Engineer: A glutamate sits in an acidic loop of our target, a bacterial TIGR00725 family protein, facing an antibody Fv.

Target: MALKAGFIFLSPEADPKVDRSTIKTESINIVTIGVADYKMACEVAKELLDQDIKAIELCGGFGNEGVSLVTKAIKGKVPIGVVRFDIHPGLENRSGDIVFNKEAIK

Starting Fv: VH: EVQLVESGGGLVKPGGSLRLSCAASGFTYDHYIMHWVRQAPGKGLEWVSSIYSTYGSIYYADSVKGRFTISRDNSGNSLFLQMNSLRVEDTAVYYCARKDLIRRDDSGETLERNWGQGTLVTVSS VL: QSVLTQTPSASGTPGQRVTISCSGSRSSIAYANIYWFQQFPGAAPQLLIYRNNERASGVPARFSGSKSDTSASLAISGLRSEDEAHYYCAAWIFARQSFVFGGGTKVTVL

The two are predicted to dock like this:
């Protein structure tokens, strides 16, 4: 039985009814859903919870308030992850790709 | 075939209220973002408000926030704009317009050109 | 004052190419989809171009849209007398959660 995970991303003019796709792998089924604002994200998160989702990841466009709203909408029942840009304060605000990669990334 | 017909405009004093309606036909209403756009006499276009079909997300221009309320009735294919605390600068022709939600797959579909013909709101002492 | 800035007028003779510009920022141009609307005198505006360069249903191929990081353009090739109208660029600006129109460009056919 594959784990179900969700990825919610913010996109202008997105409609979560149609802007979605599921990638099925041996161990994980991940559904990716576009939303146009935080209200839609909250509703999508509740929908996914009703479908027995085990984790939700939010794209890097979600600010702290957006993450809080989604967490409250699902009452904290599953983990919420947030994608971050890889600029890291401990790496002098650089990407790990600059620090640890043998080839520079622009 | 696709029709948007605005109504409810008229003459009103500053501080007054009007309710605009837009009757929609000829398309599946639940797949479009609906807009109110206005144009003051001799001026350019100004966006007023938008409402999404999915989950009903609503947006307003800063100039109308707290005074105007957009709503839709999907069962009657109608869009509304409740305008309160009207000001002289709200004087304009008000248009309703639709915007297709562009689907992620390429079905060969192109967006229609359709706006309504507008309804005049005059706010004057 | 518009976040999107258009020159107020442009002109050409029949058969010429006329280009209308729409200037903005990365948030109003590069990260947005640009729309163009056509408005004839005394009539409602109508969609001409969406998603930067896609023509609305029934729009002739002589209308084309393009954009760069901070500017969008509408080109009318083979200008005709029936193209005399006002043209507005517009965009949904995601960072502002609002739709914005440019000030409009009156195209005159000489």
């Amino acid at each position: 039985m594959a784990l179900k995970a969700g990825f919610i991303f913010l996109s202008p003019e997105a409609d979560p009814k149609v802007d979605r796709s599921t990638i099925k792998t041996e161990s994980i089924n991940i559904v990716t859903i576009g939303v146009a604002d935080y209200k839609m994200a909250c509703e999508v998160a509740k929908e996914l919870l009703d479908q027995d989702i085990k984790a939700i990841e939010l794209c890097g466009g979600f600010g702290n308030e957006g993450v809080s709203l989604v967490t409250k909408a699902i009452k904290g029942k599953v983990p919420i992850g947030v994608v971050r840009f890889d600029i890291h304060p401990g790496l002098e605000n650089r990407s790990g790709d600059i620090v640890f990669n043998k080839e520079a990334i622009k | 075939e696709v029709q948007l017909v605005e109504s409810g405009g008229g003459l009103v004093k500053p501080g007054g209220s009007l309710r605009l309606s837009c009757a929609a036909s000829g398309f599946t209403y639940d797949h479009y973002i609906m807009h109110w756009v206005r144009q003051a006499p001799g001026k350019g276009l100004e966006w007023v408000s938008s409402i999404y079909s999915t989950y009903g997300s609503i947006y307003y221009a800063d100039s109308v926030k707290g005074r105007f309320t957009i709503s839709r009735d999907n069962s009657g294919n109608s869009l509304f704009l409740q305008m309160n605390s009207l000001r002289v600068e709200d004087t304009a022709v008000y248009y309703c317009a639709r915007k297709d939600l562009i689907r992620r797959d390429d079905s060969g579909e192109t967006l229609e050109r359709n706006w309504g013909q507008g309804t005049l709101v005059t706010v004057s002492s | 004052q518009s976040v999107l800035t258009q020159t107020p007028s442009a002109s050409g003779t029949p058969g010429q190419r006329v280009t209308i510009s729409c200037s903005g920022s990365r948030s109003s141009i590069a990260y947005a989809n640009i729309y163009w609307f056509q408005q004839f005198p005394g009539a409602a505006p109508q969609l001409l171009i969406y998603r930067n360069n896609e023509r609305a249903s029934g729009v002739p191929a002589r209308f084309s849209g393009s954009k760069s990081d901070t500017s969008a353009s509408l080109a009318i090739s083979g200008l005709r007398s029936e193209d005399e109208a006002h043209y507005y660029c517009a965009a949904w600006i995601f960072a502002r959660q609002s739709f914005v129109f440019g000030g409009g460009t009156k195209v005159t056919v000489l």

What surrounds it?

Analyst: That is Glu13, met by VH Tyr52, VH Lys99 and VL Tyr35. Nearby are Asp15, Asp37 and a helix bearing Met40. All structures and outcomes here are computed, and none is measured. Numbering is sequential along each chain, and residues without VH or VL are the target's.

Engineer: What about VH p.Leu101Ser and p.Arg113Phe with VL p.Gln97Asn? VH Leu101 rests against Asp15, VL Gln97 grazes Ala36 and Asp37, and VH Arg113 has no lasting contact.

Analyst: This candidate comes out ahead in the prediction and becomes the template. No new side chain holds a contact, though VH His31 gains Val18. Removing a greasy leucine from beside a carboxylate may help, but no swap is isolated.

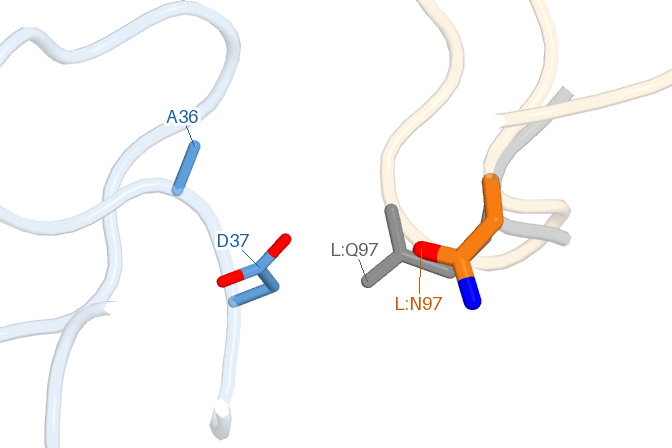
VL p.Gln97Asn near Ala36 and Asp37, with the old side chain gray, the new orange and target residues blue. Only one of the repeated predictions is pictured each time, with dashes for its possible hydrogen bonds; the description keeps to bonds found in a majority of the models.

Engineer: Take VH p.Thr54Met and p.Ser57Thr with VL p.Tyr31Leu. VH Thr54 hydrogen-bonds to Asp15, VH Ser57 to Asp37, and VL Tyr31 is free.

Analyst: A large predicted loss, with no reliable binding pose. Methionine lacks the hydroxyl that serves Asp15, a plausible cause.

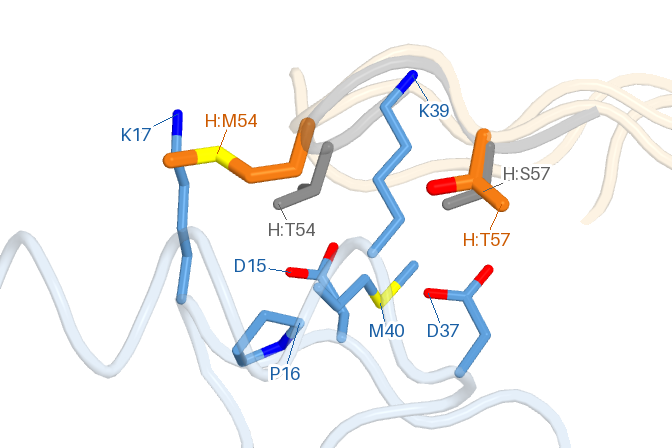
VH p.Thr54Met and p.Ser57Thr with Asp15, Pro16, Lys17 and Asp37.

Engineer: And VH p.Tyr52Phe, p.Gly56Asn and p.Lys99Asn? VH Tyr52 lies against Glu13, Ala36 and Met40, VH Gly56 brushes Lys39, and VH Lys99 salt-bridges Glu13.

Analyst: They are predicted to be severely damaging, leaving the placement uncertain. Glu13 probably suffers from losing both a positive partner and a nearby hydroxyl.

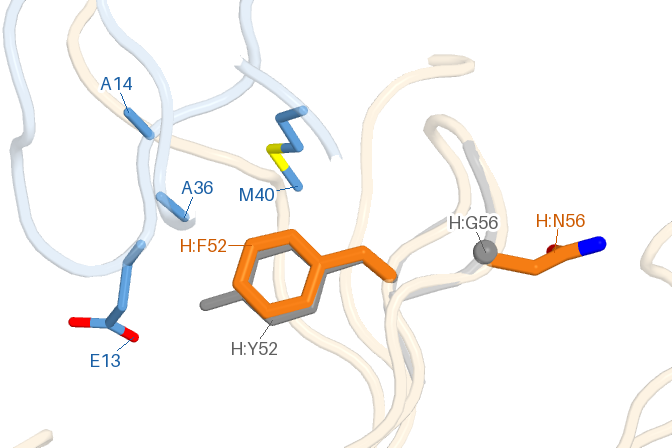
VH p.Tyr52Phe and p.Gly56Asn with Glu13, Ala36 and Met40.

Engineer: How about VH p.Ile58Thr and p.Glu112Arg with VL p.Tyr31Phe? None of the old residues holds the target.

Analyst: A predicted gain, and the template takes all three. VL Phe31 meets Pro89 and Gly90, VH Thr58 skims Lys102, and VL Asn97 reaches Phe100, while VH Arg104 loses a salt bridge to Asp19. Added nonpolar contact or reduced negative charge could explain it.

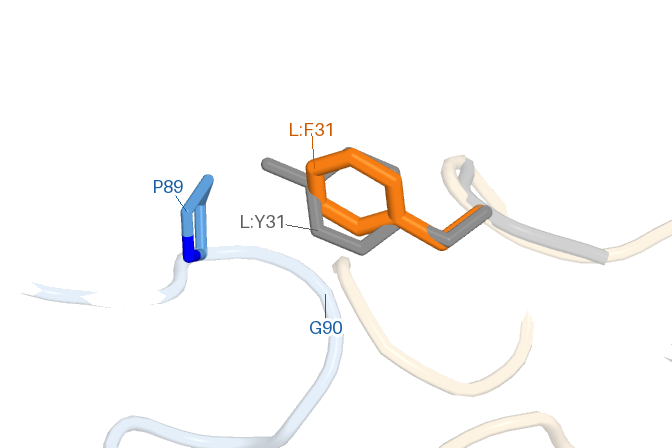
VL p.Tyr31Phe beside Pro89 and Gly90.

Engineer: Consider VH p.Arg112Glu and p.Phe113Arg with VL p.Asn97Gln. Only VL Asn97 touches the target, lying against Val99 and Phe100 and bonding to Val99's backbone.

Analyst: These reversions fall far behind in the prediction, with no convincing pose. Longer glutamine may misplace the amide, or the restored glutamate may repel the acidic site.

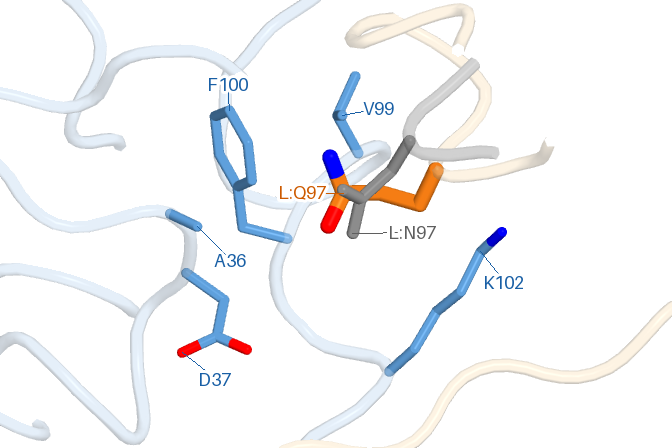
VL p.Asn97Gln with Ala36, Asp37, Val99 and Phe100.

Engineer: What of VH p.Arg104Ala with VL p.Ala30Gly and p.Arg96Ser? The first two positions are free, while VL Arg96 pairs with Glu92 but lies near Arg94.

Analyst: The set is predicted to be advantageous and joins the template. The new residues make no lasting contacts, but VH Arg103 gains a hydrogen bond to Arg20's backbone. Relief of repulsion from Arg94 may offset the lost salt bridge.

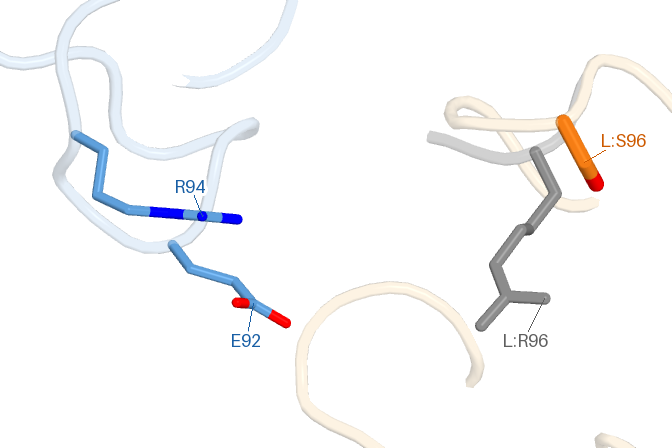
VL p.Arg96Ser with Glu92 and Arg94.

Engineer: Suppose VH p.Tyr29Phe, p.Thr54Val and p.Tyr59Phe. VH Tyr29 grazes Val18, VH Thr54 bonds to Asp15, and VH Tyr59 to Asp37.

Analyst: The predicted loss is large, and no trustworthy pose emerges. Each swap roughly keeps the shape but loses a hydroxyl, suggesting that the aspartates need hydrogen-bond donors.

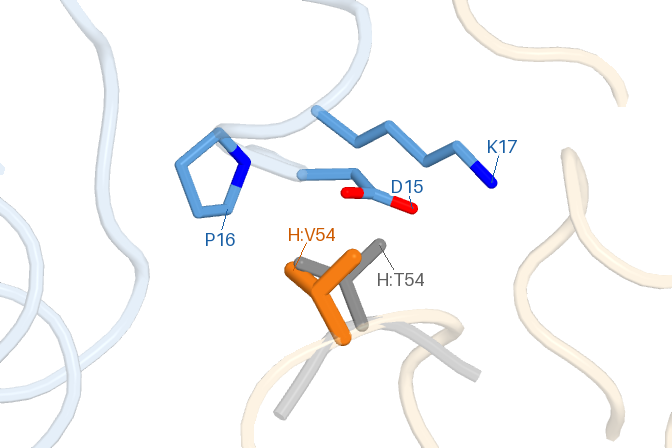
VH p.Thr54Val with Asp15, Pro16 and Lys17.

Engineer: And VH p.Tyr55Val, p.Lys99Arg and p.Ser101Gly? VH Tyr55 covers Pro16, Met40 and Glu43, with a backbone hydrogen bond to Lys39. VH Lys99 pairs with Glu13, and VH Ser101 now touches Asp15.

Analyst: This candidate comes out far behind in the prediction, without a settled pose. Valine probably cannot span loop and helix, and arginine, though still positive, may fit differently.

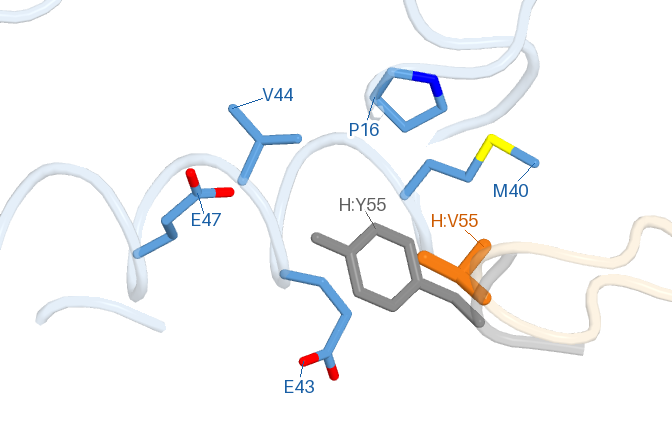
VH p.Tyr55Val with Pro16, Met40 and Glu43.

Engineer: What does VL p.Phe94Met do alone? The ring sits against Leu10 and Pro12.

Analyst: It is predicted to be damaging. Methionine keeps both neighbors and adds Ser11, but VH Ser57 loses its bond to Asp37, and VH His31 its contact with Asp15. A rigid ring may seat the Fv better than a flexible chain.

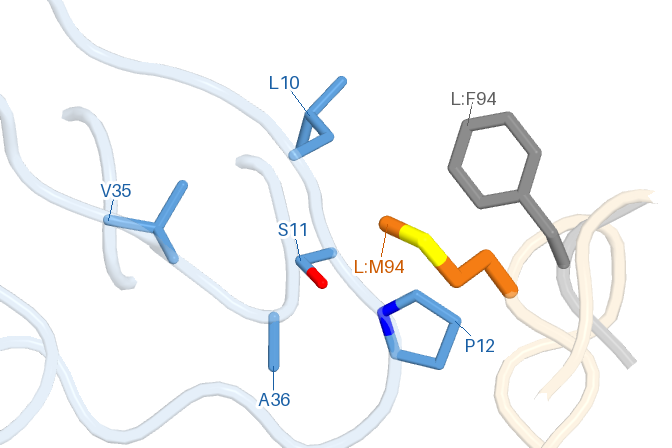
VL p.Phe94Met with Leu10, Ser11 and Pro12.

Engineer: Take VH p.Ser53Leu and p.Thr54Asp with VL p.Trp92Leu. VH Ser53 brushes Asp15, VH Thr54 bonds to it, and VL Trp92 lies against Pro12 and Glu13.

Analyst: A heavy predicted loss, with no dependable placement. Aspartate would likely repel Asp15, and like methionine and valine it lacks threonine's hydroxyl. Losing the tryptophan's broad face may also hurt.

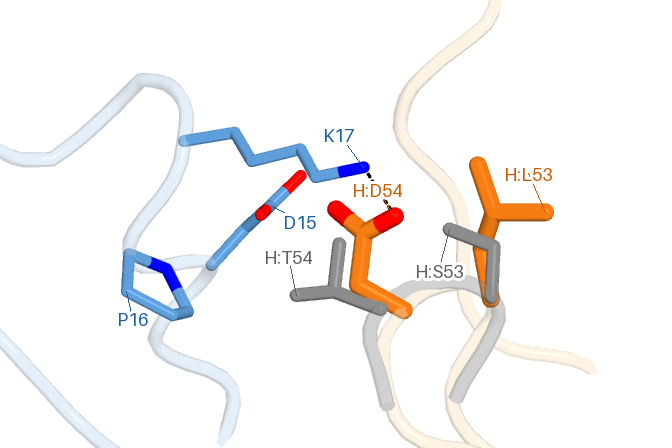
VH p.Thr54Asp and p.Ser53Leu with Asp15, Pro16 and Lys17.

Engineer: How about VH p.Tyr52Ser, p.Tyr55Arg and p.Arg103Lys? Both tyrosines touch Met40, VH Tyr52 also bonds to Glu13's backbone, and VH Arg103 contacts Val18 and Arg20's backbone.

Analyst: They are predicted to be very damaging, and the pose is unresolved. Losing both rings probably uncovers Met40, which added positive charge would not remedy.

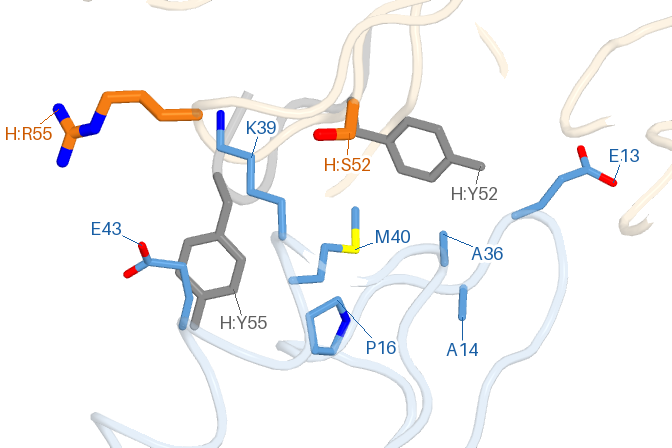
VH p.Tyr55Arg and p.Tyr52Ser with Glu13, Pro16, Ala36, Met40 and Glu43.

Engineer: Consider VH p.Ile33Met and p.Ile102Thr with VL p.Arg26Thr. VH Ile33 presses against Glu13, VH Ile102 skims Val18, and VL Arg26 is free.

Analyst: The candidate lands far behind in the prediction. None of the replacements holds a contact, though VL Phe94 gains Ser11. Branched isoleucine may brace Glu13, but the contacts hardly explain so large a drop.

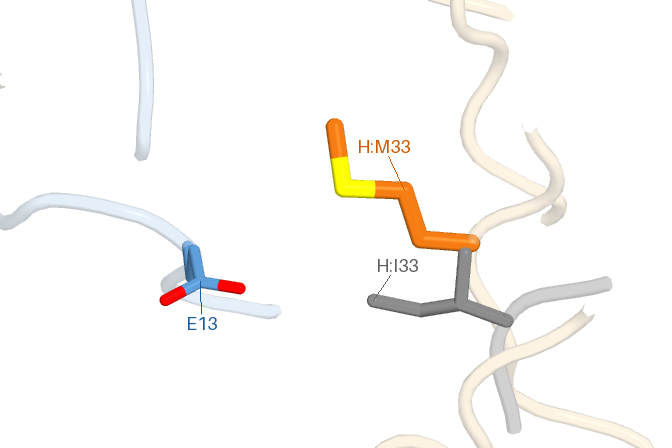
VH p.Ile33Met beside Glu13.

Engineer: And VH p.Tyr55Thr, p.Ile102Leu and p.Arg103Phe? VH Tyr55 spans Pro16 and the helix, VH Ile102 grazes Val18, and VH Arg103 bonds to Arg20's backbone.

Analyst: A large predicted loss, lacking a credible pose. Threonine, like valine and arginine, offers no ring for Pro16 and Met40, and phenylalanine's side chain cannot donate a hydrogen bond. Either could matter.

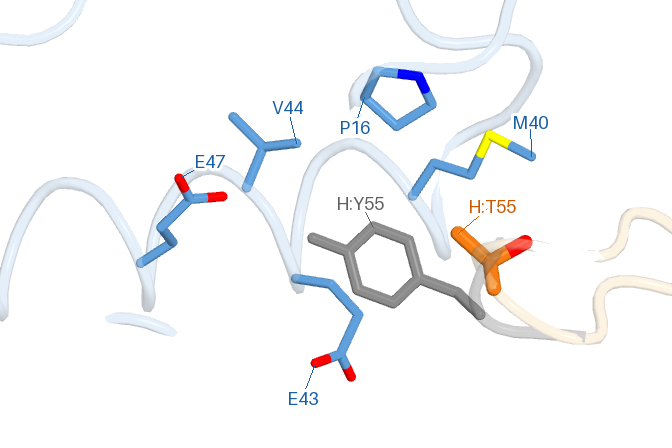
VH p.Tyr55Thr with Pro16, Met40 and Glu43.

Engineer: What about VL p.Glu54Arg alone? The glutamate has no lasting target contact.

Analyst: It comes out ahead in the prediction and enters the template. Arginine makes no lasting contact either, so longer-range attraction to the acidic site is only an inference.

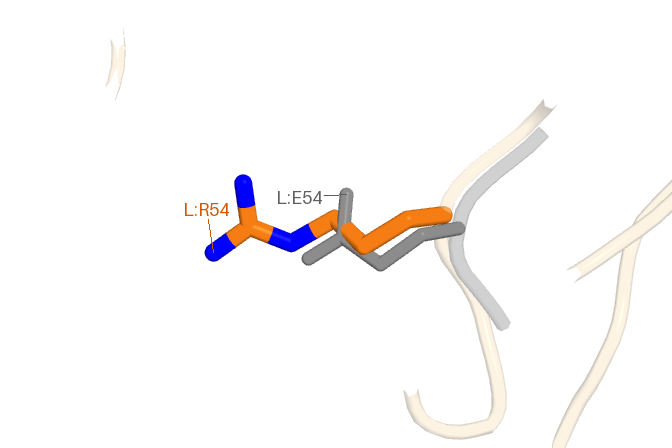
VL p.Glu54Arg, with no target residue close enough to draw.

Engineer: Which design is best overall?

Analyst: That one, predicted to be far ahead of the start, with moderate confidence in its interface. It carries VH p.Ile58Thr, p.Leu101Ser, p.Arg104Ala, p.Glu112Arg and p.Arg113Phe, plus VL p.Ala30Gly, p.Tyr31Phe, p.Glu54Arg, p.Arg96Ser and p.Gln97Asn. VL Phe31's earlier contacts do not persist, and VL Asn97 now bonds to Ala36's backbone.

Final Fv: VH: EVQLVESGGGLVKPGGSLRLSCAASGFTYDHYIMHWVRQAPGKGLEWVSSIYSTYGSTYYADSVKGRFTISRDNSGNSLFLQMNSLRVEDTAVYYCARKDSIRADDSGETLRFNWGQGTLVTVSS VL: QSVLTQTPSASGTPGQRVTISCSGSRSSIGFANIYWFQQFPGAAPQLLIYRNNRRASGVPARFSGSKSDTSASLAISGLRSEDEAHYYCAAWIFASNSFVFGGGTKVTVL

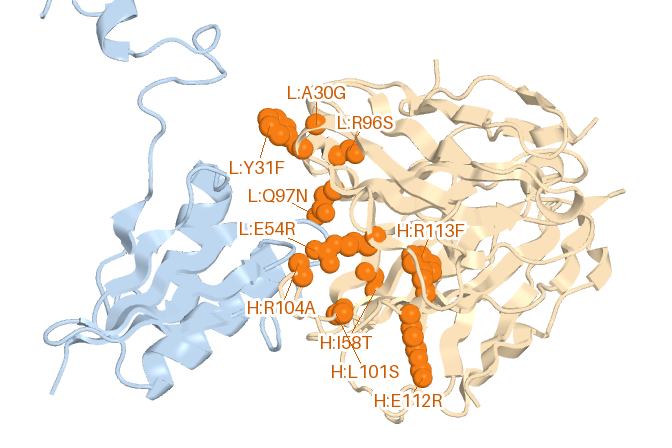
The whole final complex, target pale blue and binder pale orange, with side chains that differ from the start as orange spheres.

Engineer: So what does this target want?

Analyst: The predictions favor surrounding Glu13 with positive VH Lys99, branched VH Ile33 and the hydroxyls of VH Tyr52 and VL Tyr35. They favor hydroxyl donors at VH Thr54 for Asp15 and at VH Ser57 and VH Tyr59 for Asp37, with VH Arg103 bonding to the backbone of Val18 and Arg20. Aromatic rings suit Pro16 and Met40, through VH Tyr55 and VH Tyr52, and Leu10 and Pro12, through VL Phe94 and VL Trp92.

Most of this rests on grouped swaps, since only VL positions 94 and 54 change alone. The predictions favor refining the periphery, while avoiding lost hydroxyls, lost rings and negative charge near the acidic loop.